# Variants of a minibinder against ribosomal protein bL12

The target was the bacterial large ribosomal subunit protein bL12.

Target sequence: MAFNKDQFIEDLKNMTVLELKEVVEAIEETFGVSAQPVAVAAGAGAGAAAVEEKSEFDVILTGFGEKKTAVIKEVRTITGLGLKEAKDLVEAGGKAVKEGASKDEAEKIKAQLEAAGATVELK

Starting binder: SYYEEMRDRAMVEMLRQAIEGYAYVRELFSNEVERLKKLSDKVKKKDKELAKSVANEIVNLIDFKEILFKLIRVLAKVLAMYQAKLQ

Computed backbone of the complex, before any changes:
């Protein structure tokens, strides 16, 4: 039995996110297991939110740039807030969009907001 | 039976190797995210369309890393099931 690590990695690099998600789902179904690390209440809002890790980051929205409406839309998607609450958060400036995020989650949220035109700091 | 036990032991070893492989790939993607962050910083004032494209690629890589993490987690649970059968 020879595990070919190089071929395995090459095959994985050629998969899409959707294909990999389908593999995870197939394994969950076949073996009756869950990919969730801890049952997170629906109101927690952190789909891929990390199980307790050492790195905790607050994602601070410092400005909305030239595309305020686009930033508000992203904030609604990220936070699950209603339109009024998201608009208030974006207009206030300097408020956390996410607290206690893992490094990966914080960097993803920052990239999402920056793609919409926002300025963001991780603290 | 004896043959079932040997098959289960082989499965345990294969699961361990797969988990290690996925973890290695996840680390490679972390390195690429860092590279793209540096690129984003260099271009964000000069070329907004490229900066947006780089930011979107960072998001895509992090999504991939998250799914890899979920895959590792389910494989670890399956591994534990096979290890329990061998007790």
């Amino acid at each position: 039995m020879a595990f070919n690590k190089d071929q395995f990695i090459e095959d994985l690099k050629n998969m899409t996110v959707l294909e990999l998600k389908e593999v995870v789902e197939a394994i969950e179904e076949t073996f009756g297991v869950s990919a969730q690390p801890v049952a997170v209440a629906a109101g927690a809002g952190a789909g891929a939110a990390a199980v307790e890790e050492k790195s905790e980051f607050d994602v601070i929205l410092t400005g909305f740039g030239e595309k305020k409406t686009a930033v508000i839309k992203e904030v609604r998607t990220i936070t699950g807030l209603g339109l009024k609450e998201a608009k208030d958060l974006v207009e206030a400036g300097g408020k956390a969009v996410k607290e206690g995020a893992s490094k990966d989650e914080a960097e993803k949220i920052k990239a999402q907001l920056e793609a919409a035109g926002a300025t963001v700091e991780l603290k | 039976s004896y043959y079932e036990e040997m098959r289960d032991r082989a499965m345990v070893e294969m699961l361990r190797q797969a988990i290690e492989g996925y973890a290695y790939v996840r680390e490679l993607f972390s390195n690429e995210v860092e590279r793209l962050k540096k690129l984003s910083d260099k271009v964000k004032k000069k070329d907004k369309e490229l900066a947006k494209s780089v930011a979107n690629e960072i998001v895509n890589l992090i999504d991939f890393k998250e799914i890899l993490f979920k895959l590792i987690r389910v494989l670890a649970k399956v591994l534990a099931m096979y290890q329990a059968k061998l007790q």

All structures and outcomes described here were computed, and none was verified by measurement.

1. Introduced into the binder, I to T at position 67 left predicted affinity about the same. This residue, on the binder's second helix, lay against the target's L20 and K21, and the smaller, more polar threonine kept both contacts. The starting design remained the current lead.

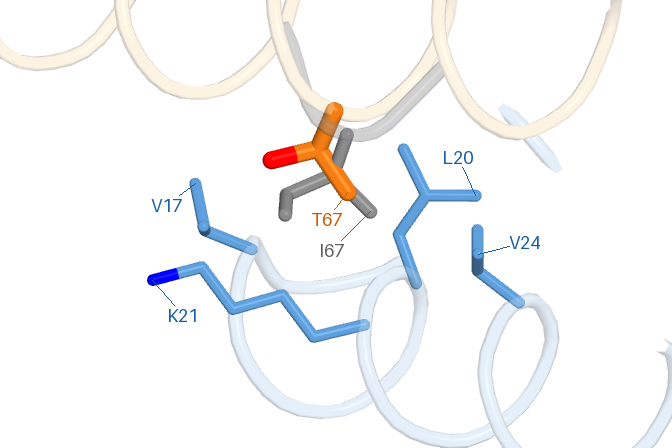
I to T at position 67, with the old side chain in gray, the new one in orange and target residues V17, L20, K21 and V24 in blue. In every panel, a dashed line is a polar contact in that particular model; only those that persist from model to model count as bonds in the text.

2. After V to H at position 59 and V to F at position 78, the binder was predicted to hold the target more loosely than the current lead did. On the second helix, V59 had touched target K108 and A111, and V78 had touched target F31. Both replacements were bulkier, but the variant could not be placed reliably, and neither could be blamed individually. The pair was dropped.

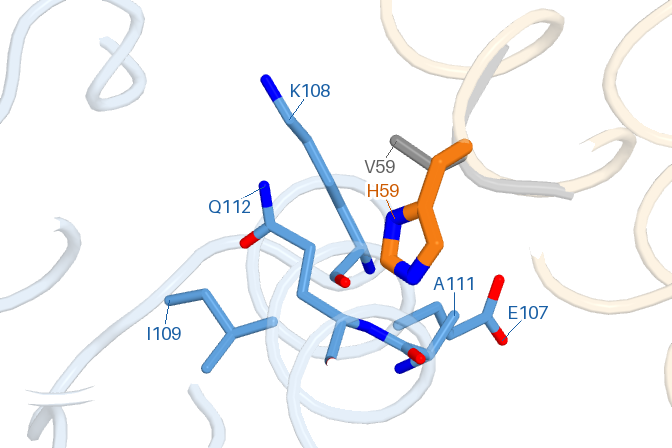
V to H at position 59, laid onto the earlier design's pose, with target E107, K108, I109, A111 and Q112.

3. Swapped into the current lead, E to R at position 34 and K to R at position 65 impaired modelled binding. E34, on the first helix, had formed a salt bridge with target K103 while sitting near the like-charged E107. Binder K65 had paired with target D104. Reversing one charge or reshaping the other may have upset these pairings, though no dependable structure showed which. Neither mutation was kept.

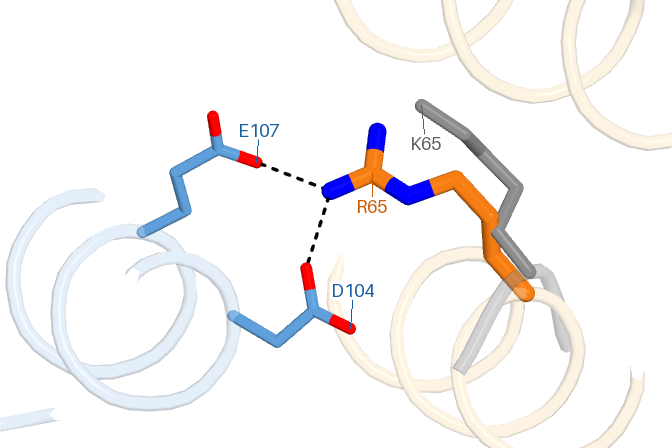
K to R at position 65, with target D104 and E107.

4. As a result of V to F at position 78 alone, predicted affinity was neither gained nor lost. The ring met target F31 as valine had, while the binder's K77 lost contact with target V33 and a hydrogen bond to the backbone of Q36. This tolerance pointed to position 59 as the trouble in variant 2. The lead kept its valine.

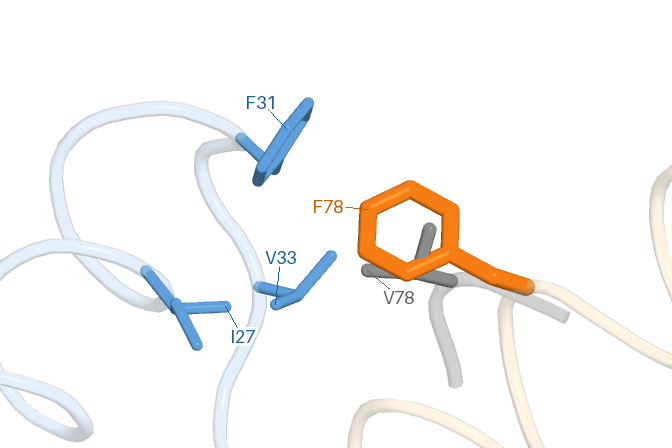
V to F at position 78, with target I27, F31 and V33.

5. Predicted affinity for the variant with I to R at position 62 went down. The second helix's I62 had nestled against target D104, E107 and K108. Arginine might seem suited to the two acids, but charged side chains also have carbon stems, and these may favor a compact hydrophobic partner. With the variant's placement uncertain, that was only an inference. Isoleucine stayed.

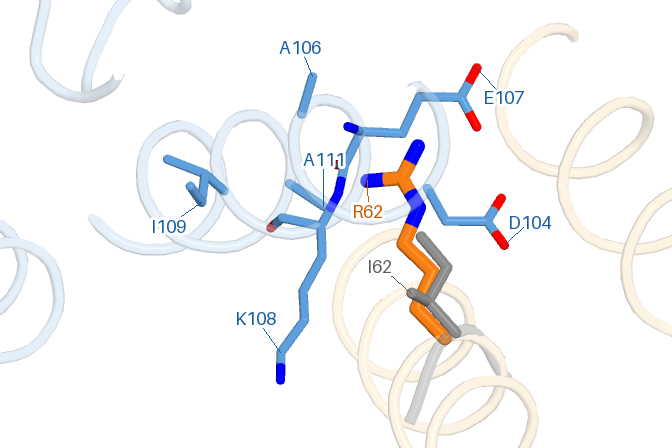
I to R at position 62, overlaid on the earlier design's pose, with target D104, A106, E107, K108, I109 and A111.

6. Next to the current lead, the variant with D to Q at position 63 was predicted to bind equally well. Neutral glutamine gave up a salt bridge to target K108 and only grazed that residue and V17. Binder E66 came into contact with K108 as binder V59 lost it. The bridge appeared dispensable, but the lead was unchanged.

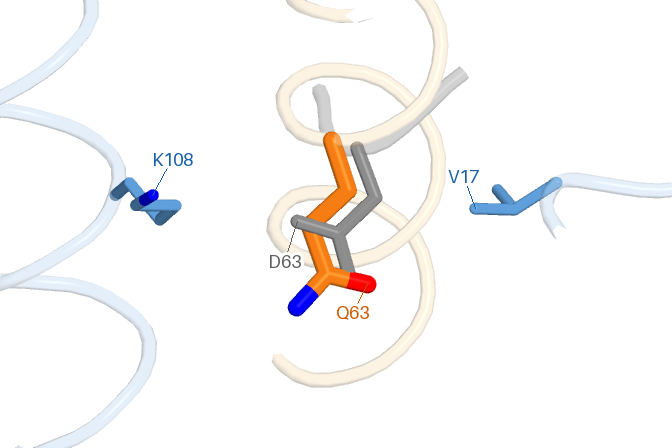
D to Q at position 63, with target V17 and K108.

7. Introduced into the binder, K to S at position 65 compromised predicted affinity. No trustworthy arrangement of the complex emerged, but a short, uncharged serine could not reproduce lysine's salt bridge to target D104. That pairing probably mattered more than the one at position 63, and lysine was retained.

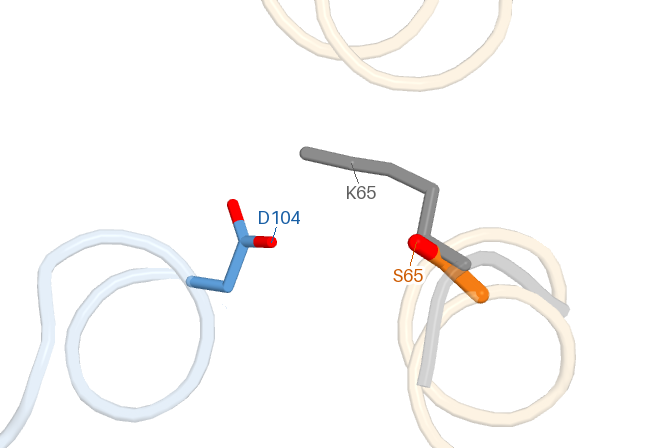
K to S at position 65, laid onto the earlier design's pose, with target D104.

8. After V to H at position 59 alone, the binder was expected to grip the target more loosely than the current lead did. Valine had fitted against target K108 and A111, where a larger, more polar ring may have lacked room, although its position was unresolved. This mutation was enough to account for variant 2, and it was discarded.

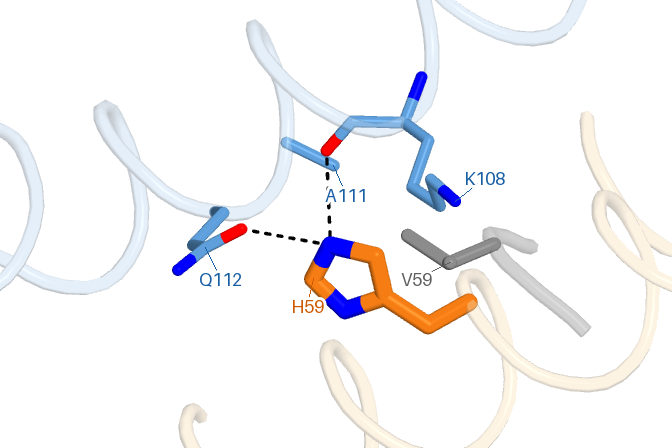
V to H at position 59, with target K108, A111 and Q112.

9. Swapped into the current lead, R to E at position 26 and V to I at position 78 weakened computed binding. The first helix's R26 had formed a salt bridge with target D104, which glutamate would tend to repel. Since position 78, beside target F31, had tolerated phenylalanine, the charge reversal was the likelier cause, though it was neither tested alone nor reliably modelled. Both were set aside.

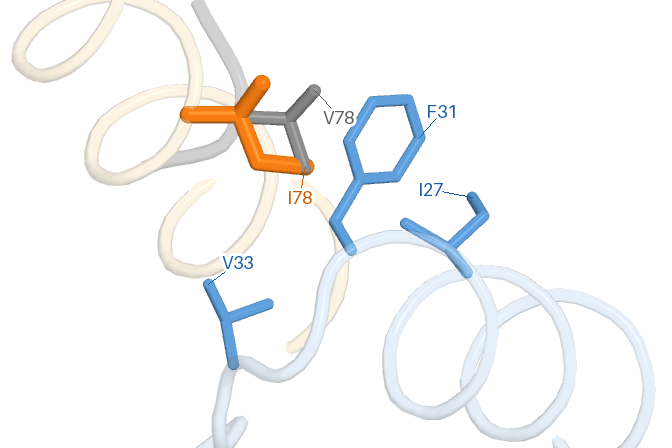
V to I at position 78, with target I27, F31 and V33.

10. As a result of I to K at position 62 and M to W at position 81, predicted affinity was lost. M81, late in the second helix, had only brushed target F31 and V33. The variant's geometry was uncertain and tryptophan may have contributed, but the result echoed variant 5, where a long, positive side chain also replaced I62. The lead stood.

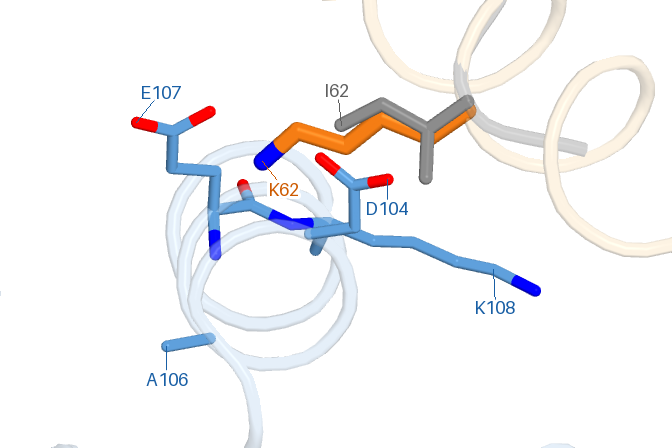
I to K at position 62, overlaid on the earlier design's pose, with target D104, A106, E107 and K108.

11. Predicted affinity for the variant with A to V at position 18 stayed the same. On the first helix, alanine had scarcely reached target F8, whereas valine rested against both F3 and F8. Binder L71 also picked up target L20. The added hydrophobic contact brought no evident benefit, and valine was not adopted.

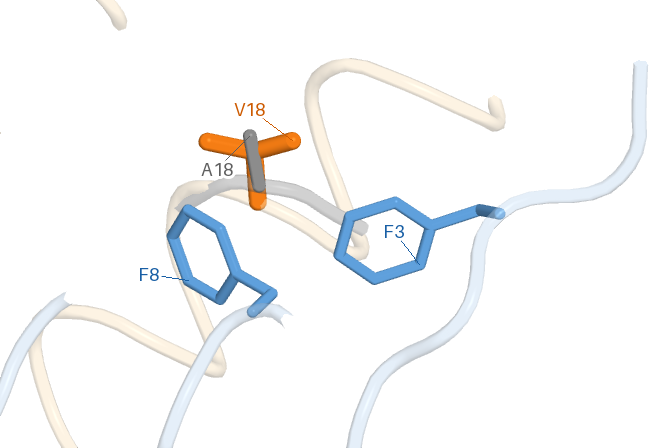
A to V at position 18, with target F3 and F8.

12. Next to the current lead, the variant with I to Y at position 67 bound equally well in the prediction. Tyrosine kept target L20 and K21 and extended to V17, while binder K70 gained target V24. Having accepted both threonine and a large ring, this position looked permissive. The lead kept isoleucine.

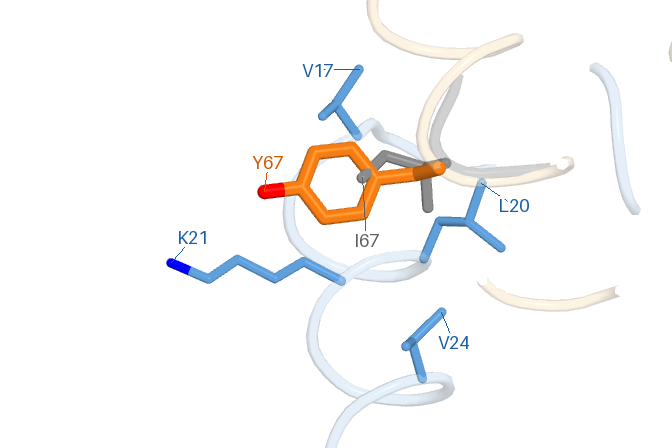
I to Y at position 67, with target V17, L20, K21 and V24.

13. Introduced together, A to M at position 18 and S to F at position 40 greatly improved predicted affinity. Methionine made only glancing contact with target F3 and F8. Farther along the first helix, serine had lacked a steady partner, whereas phenylalanine lay against target E114, plausibly covering its carbon stem. The credit could not be divided between them, and this double variant became the current lead.

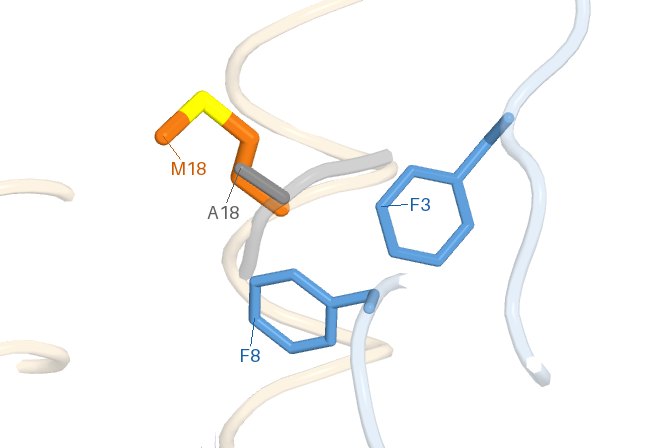
A to M at position 18, with target F3 and F8.

14. After K to R at position 37, the binder was predicted to hold the target more tightly than the current lead did. This first-helix lysine had formed a salt bridge with target E107. Arginine bridged both E107 and E114, and leaned on target K110 despite their like charges. Binder E34 also no longer sat close to the like-charged E107. Arginine's broad charged tip probably suited the two acids, and it was carried forward.

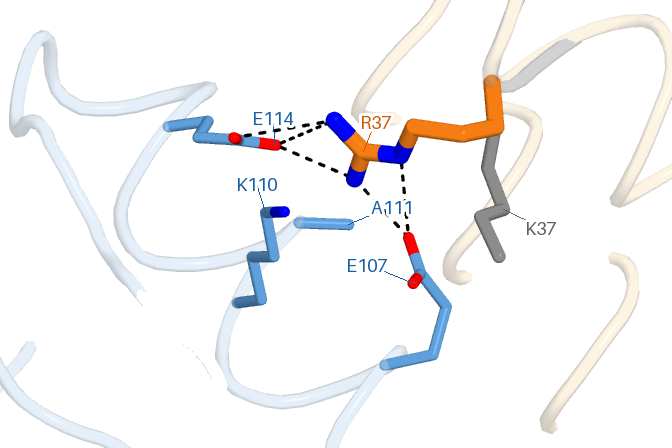
K to R at position 37, with target E107, K110, A111 and E114.

15. Swapped into the current lead, Y to T at position 22 and R to F at position 37 did not alter predicted binding. On the first helix, threonine kept tyrosine's contact with target L12 but lost F8. Phenylalanine traded arginine's salt bridges for packing against target E107, K110 and A111. The mutations could have been individually neutral or have offset each other, and the pair was not taken up.

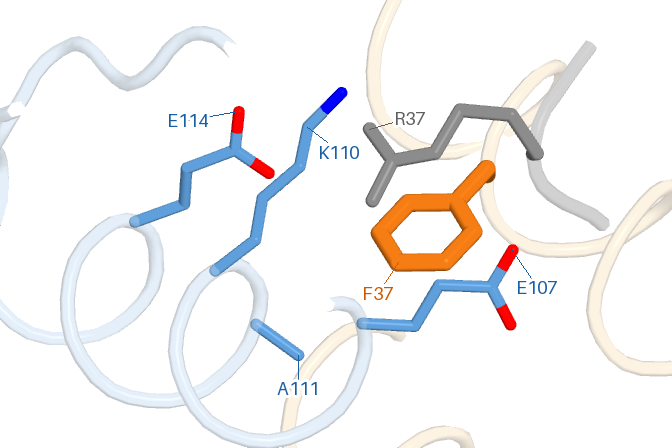
R to F at position 37, with target E107, K110, A111 and E114.

16. As a result of R to S at position 37 and F to K at position 64, computed affinity fell. Serine lost the bridges to target E107 and E114 and found no lasting partner. On the second helix, lysine kept phenylalanine's contacts with target T16, V17 and L20 and hydrogen-bonded to the backbone of M15. Binder K52 and V59 also lost contacts. This variant alone could not separate the two mutations, and it was dropped.

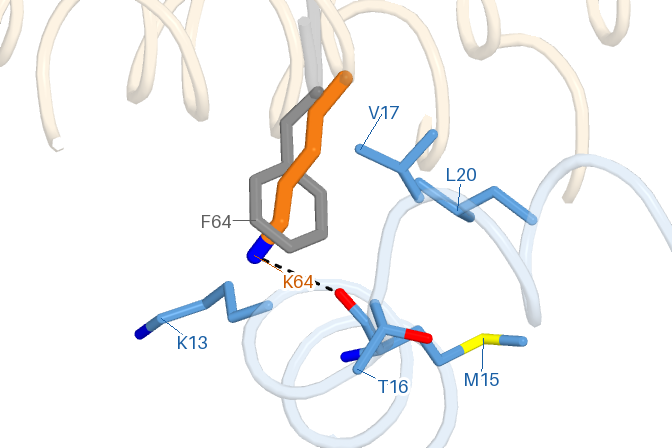
F to K at position 64, with target K13, M15, T16, V17 and L20.

17. Predicted affinity for the variant with G to H at position 21 held steady. This first-helix glycine had hardly met target F8 and I9. Histidine reached target K5, but binder Y24 and V25 both lost target I9, so the changes may have cancelled. Glycine stayed in the lead.

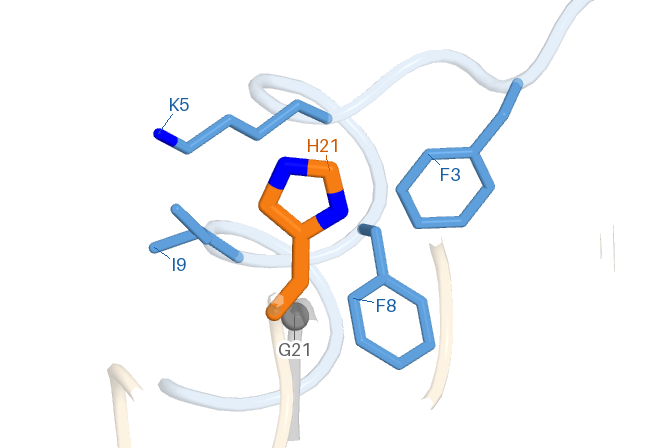
G to H at position 21, with target F3, K5, F8 and I9.

18. Next to the current lead, the variant with F to K at position 64 alone was predicted to bind better. Lysine again lay along target T16, V17 and L20, and replaced the ring's packing against M15 with a backbone hydrogen bond. A carbon chain ending in a hydrogen-bond donor apparently suited this junction of loop and helix. Elsewhere, binder M14, V25 and I67 gained contacts, while L68 and K70 lost some. The result implicated serine 37 in variant 16, and K64 joined the lead.

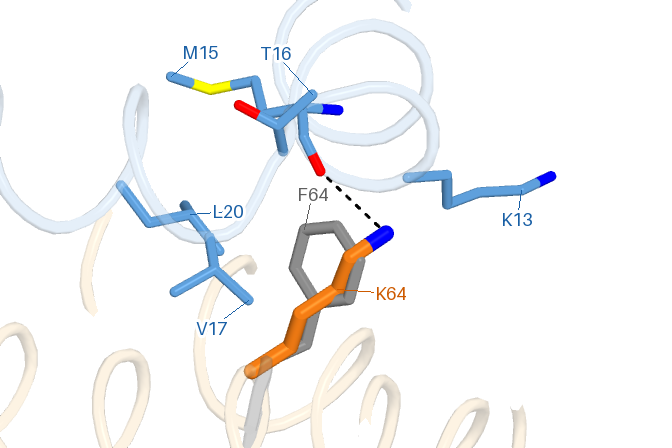
F to K at position 64 as a single mutation, with target K13, M15, T16, V17 and L20.

19. Introduced into the current lead, Y to T at position 22 improved predicted affinity. Threonine again kept target L12 and gave up F8. Binder L68 now met target L12 and L20, and binder K70 regained target V24, although L71 lost target V23. The smaller side chain may have let the second helix settle closer. In variant 15, the benefit may have been masked by losing R37, or may have required K64. Threonine was kept.

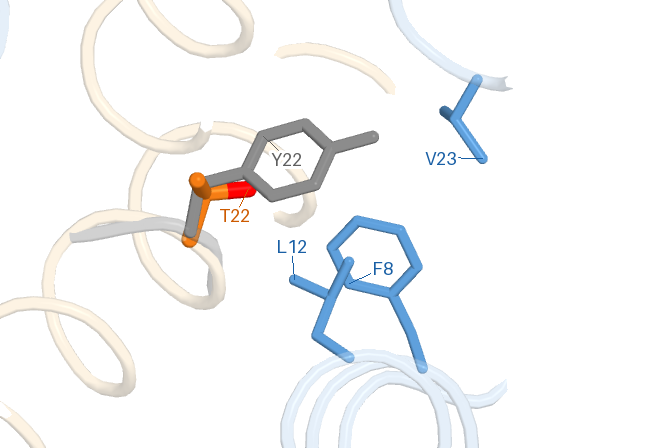
Y to T at position 22, with target F8, L12 and V23.

The best design overall was variant 19, which was predicted to bind far better than the start. It carried A to M at position 18, Y to T at position 22, K to R at position 37, S to F at position 40 and F to K at position 64.

Final binder: SYYEEMRDRAMVEMLRQMIEGTAYVRELFSNEVERLRKLFDKVKKKDKELAKSVANEIVNLIDKKEILFKLIRVLAKVLAMYQAKLQ

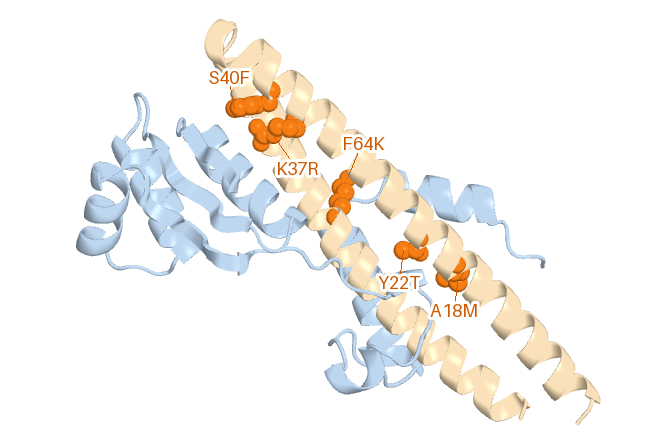
The whole final complex, with the target in pale blue, the binder in pale orange and the side chains that differ from the start as orange spheres.

Taken together, the predictions favored a binder that matched two different surfaces. Toward the target's N terminus, they favored mostly hydrophobic packing: binder M18 against target F3 and F8, binder V25 and L68 around target L12, and binder L71, V74 and V78 along target V24, I27 and F31. Large rings were not always preferred there, since a small threonine did better at position 22 and a lysine reaching the target backbone did better at position 64. Extra bulk at positions 21, 67 and 78 brought no predicted gain.

On the target's charged C-terminal helix, the predictions favored arginine at binder position 37 to span target E107 and E114, with phenylalanine nearby at position 40, whose benefit was seen only together with M18. They also favored keeping binder R26 and K65 beside target D104, and compact hydrophobic side chains at positions 59 and 62. The changes to avoid were histidine at 59, a long positive side chain at 62, serine at 37 or 65 and, less certainly, charge reversals at 26 or 34.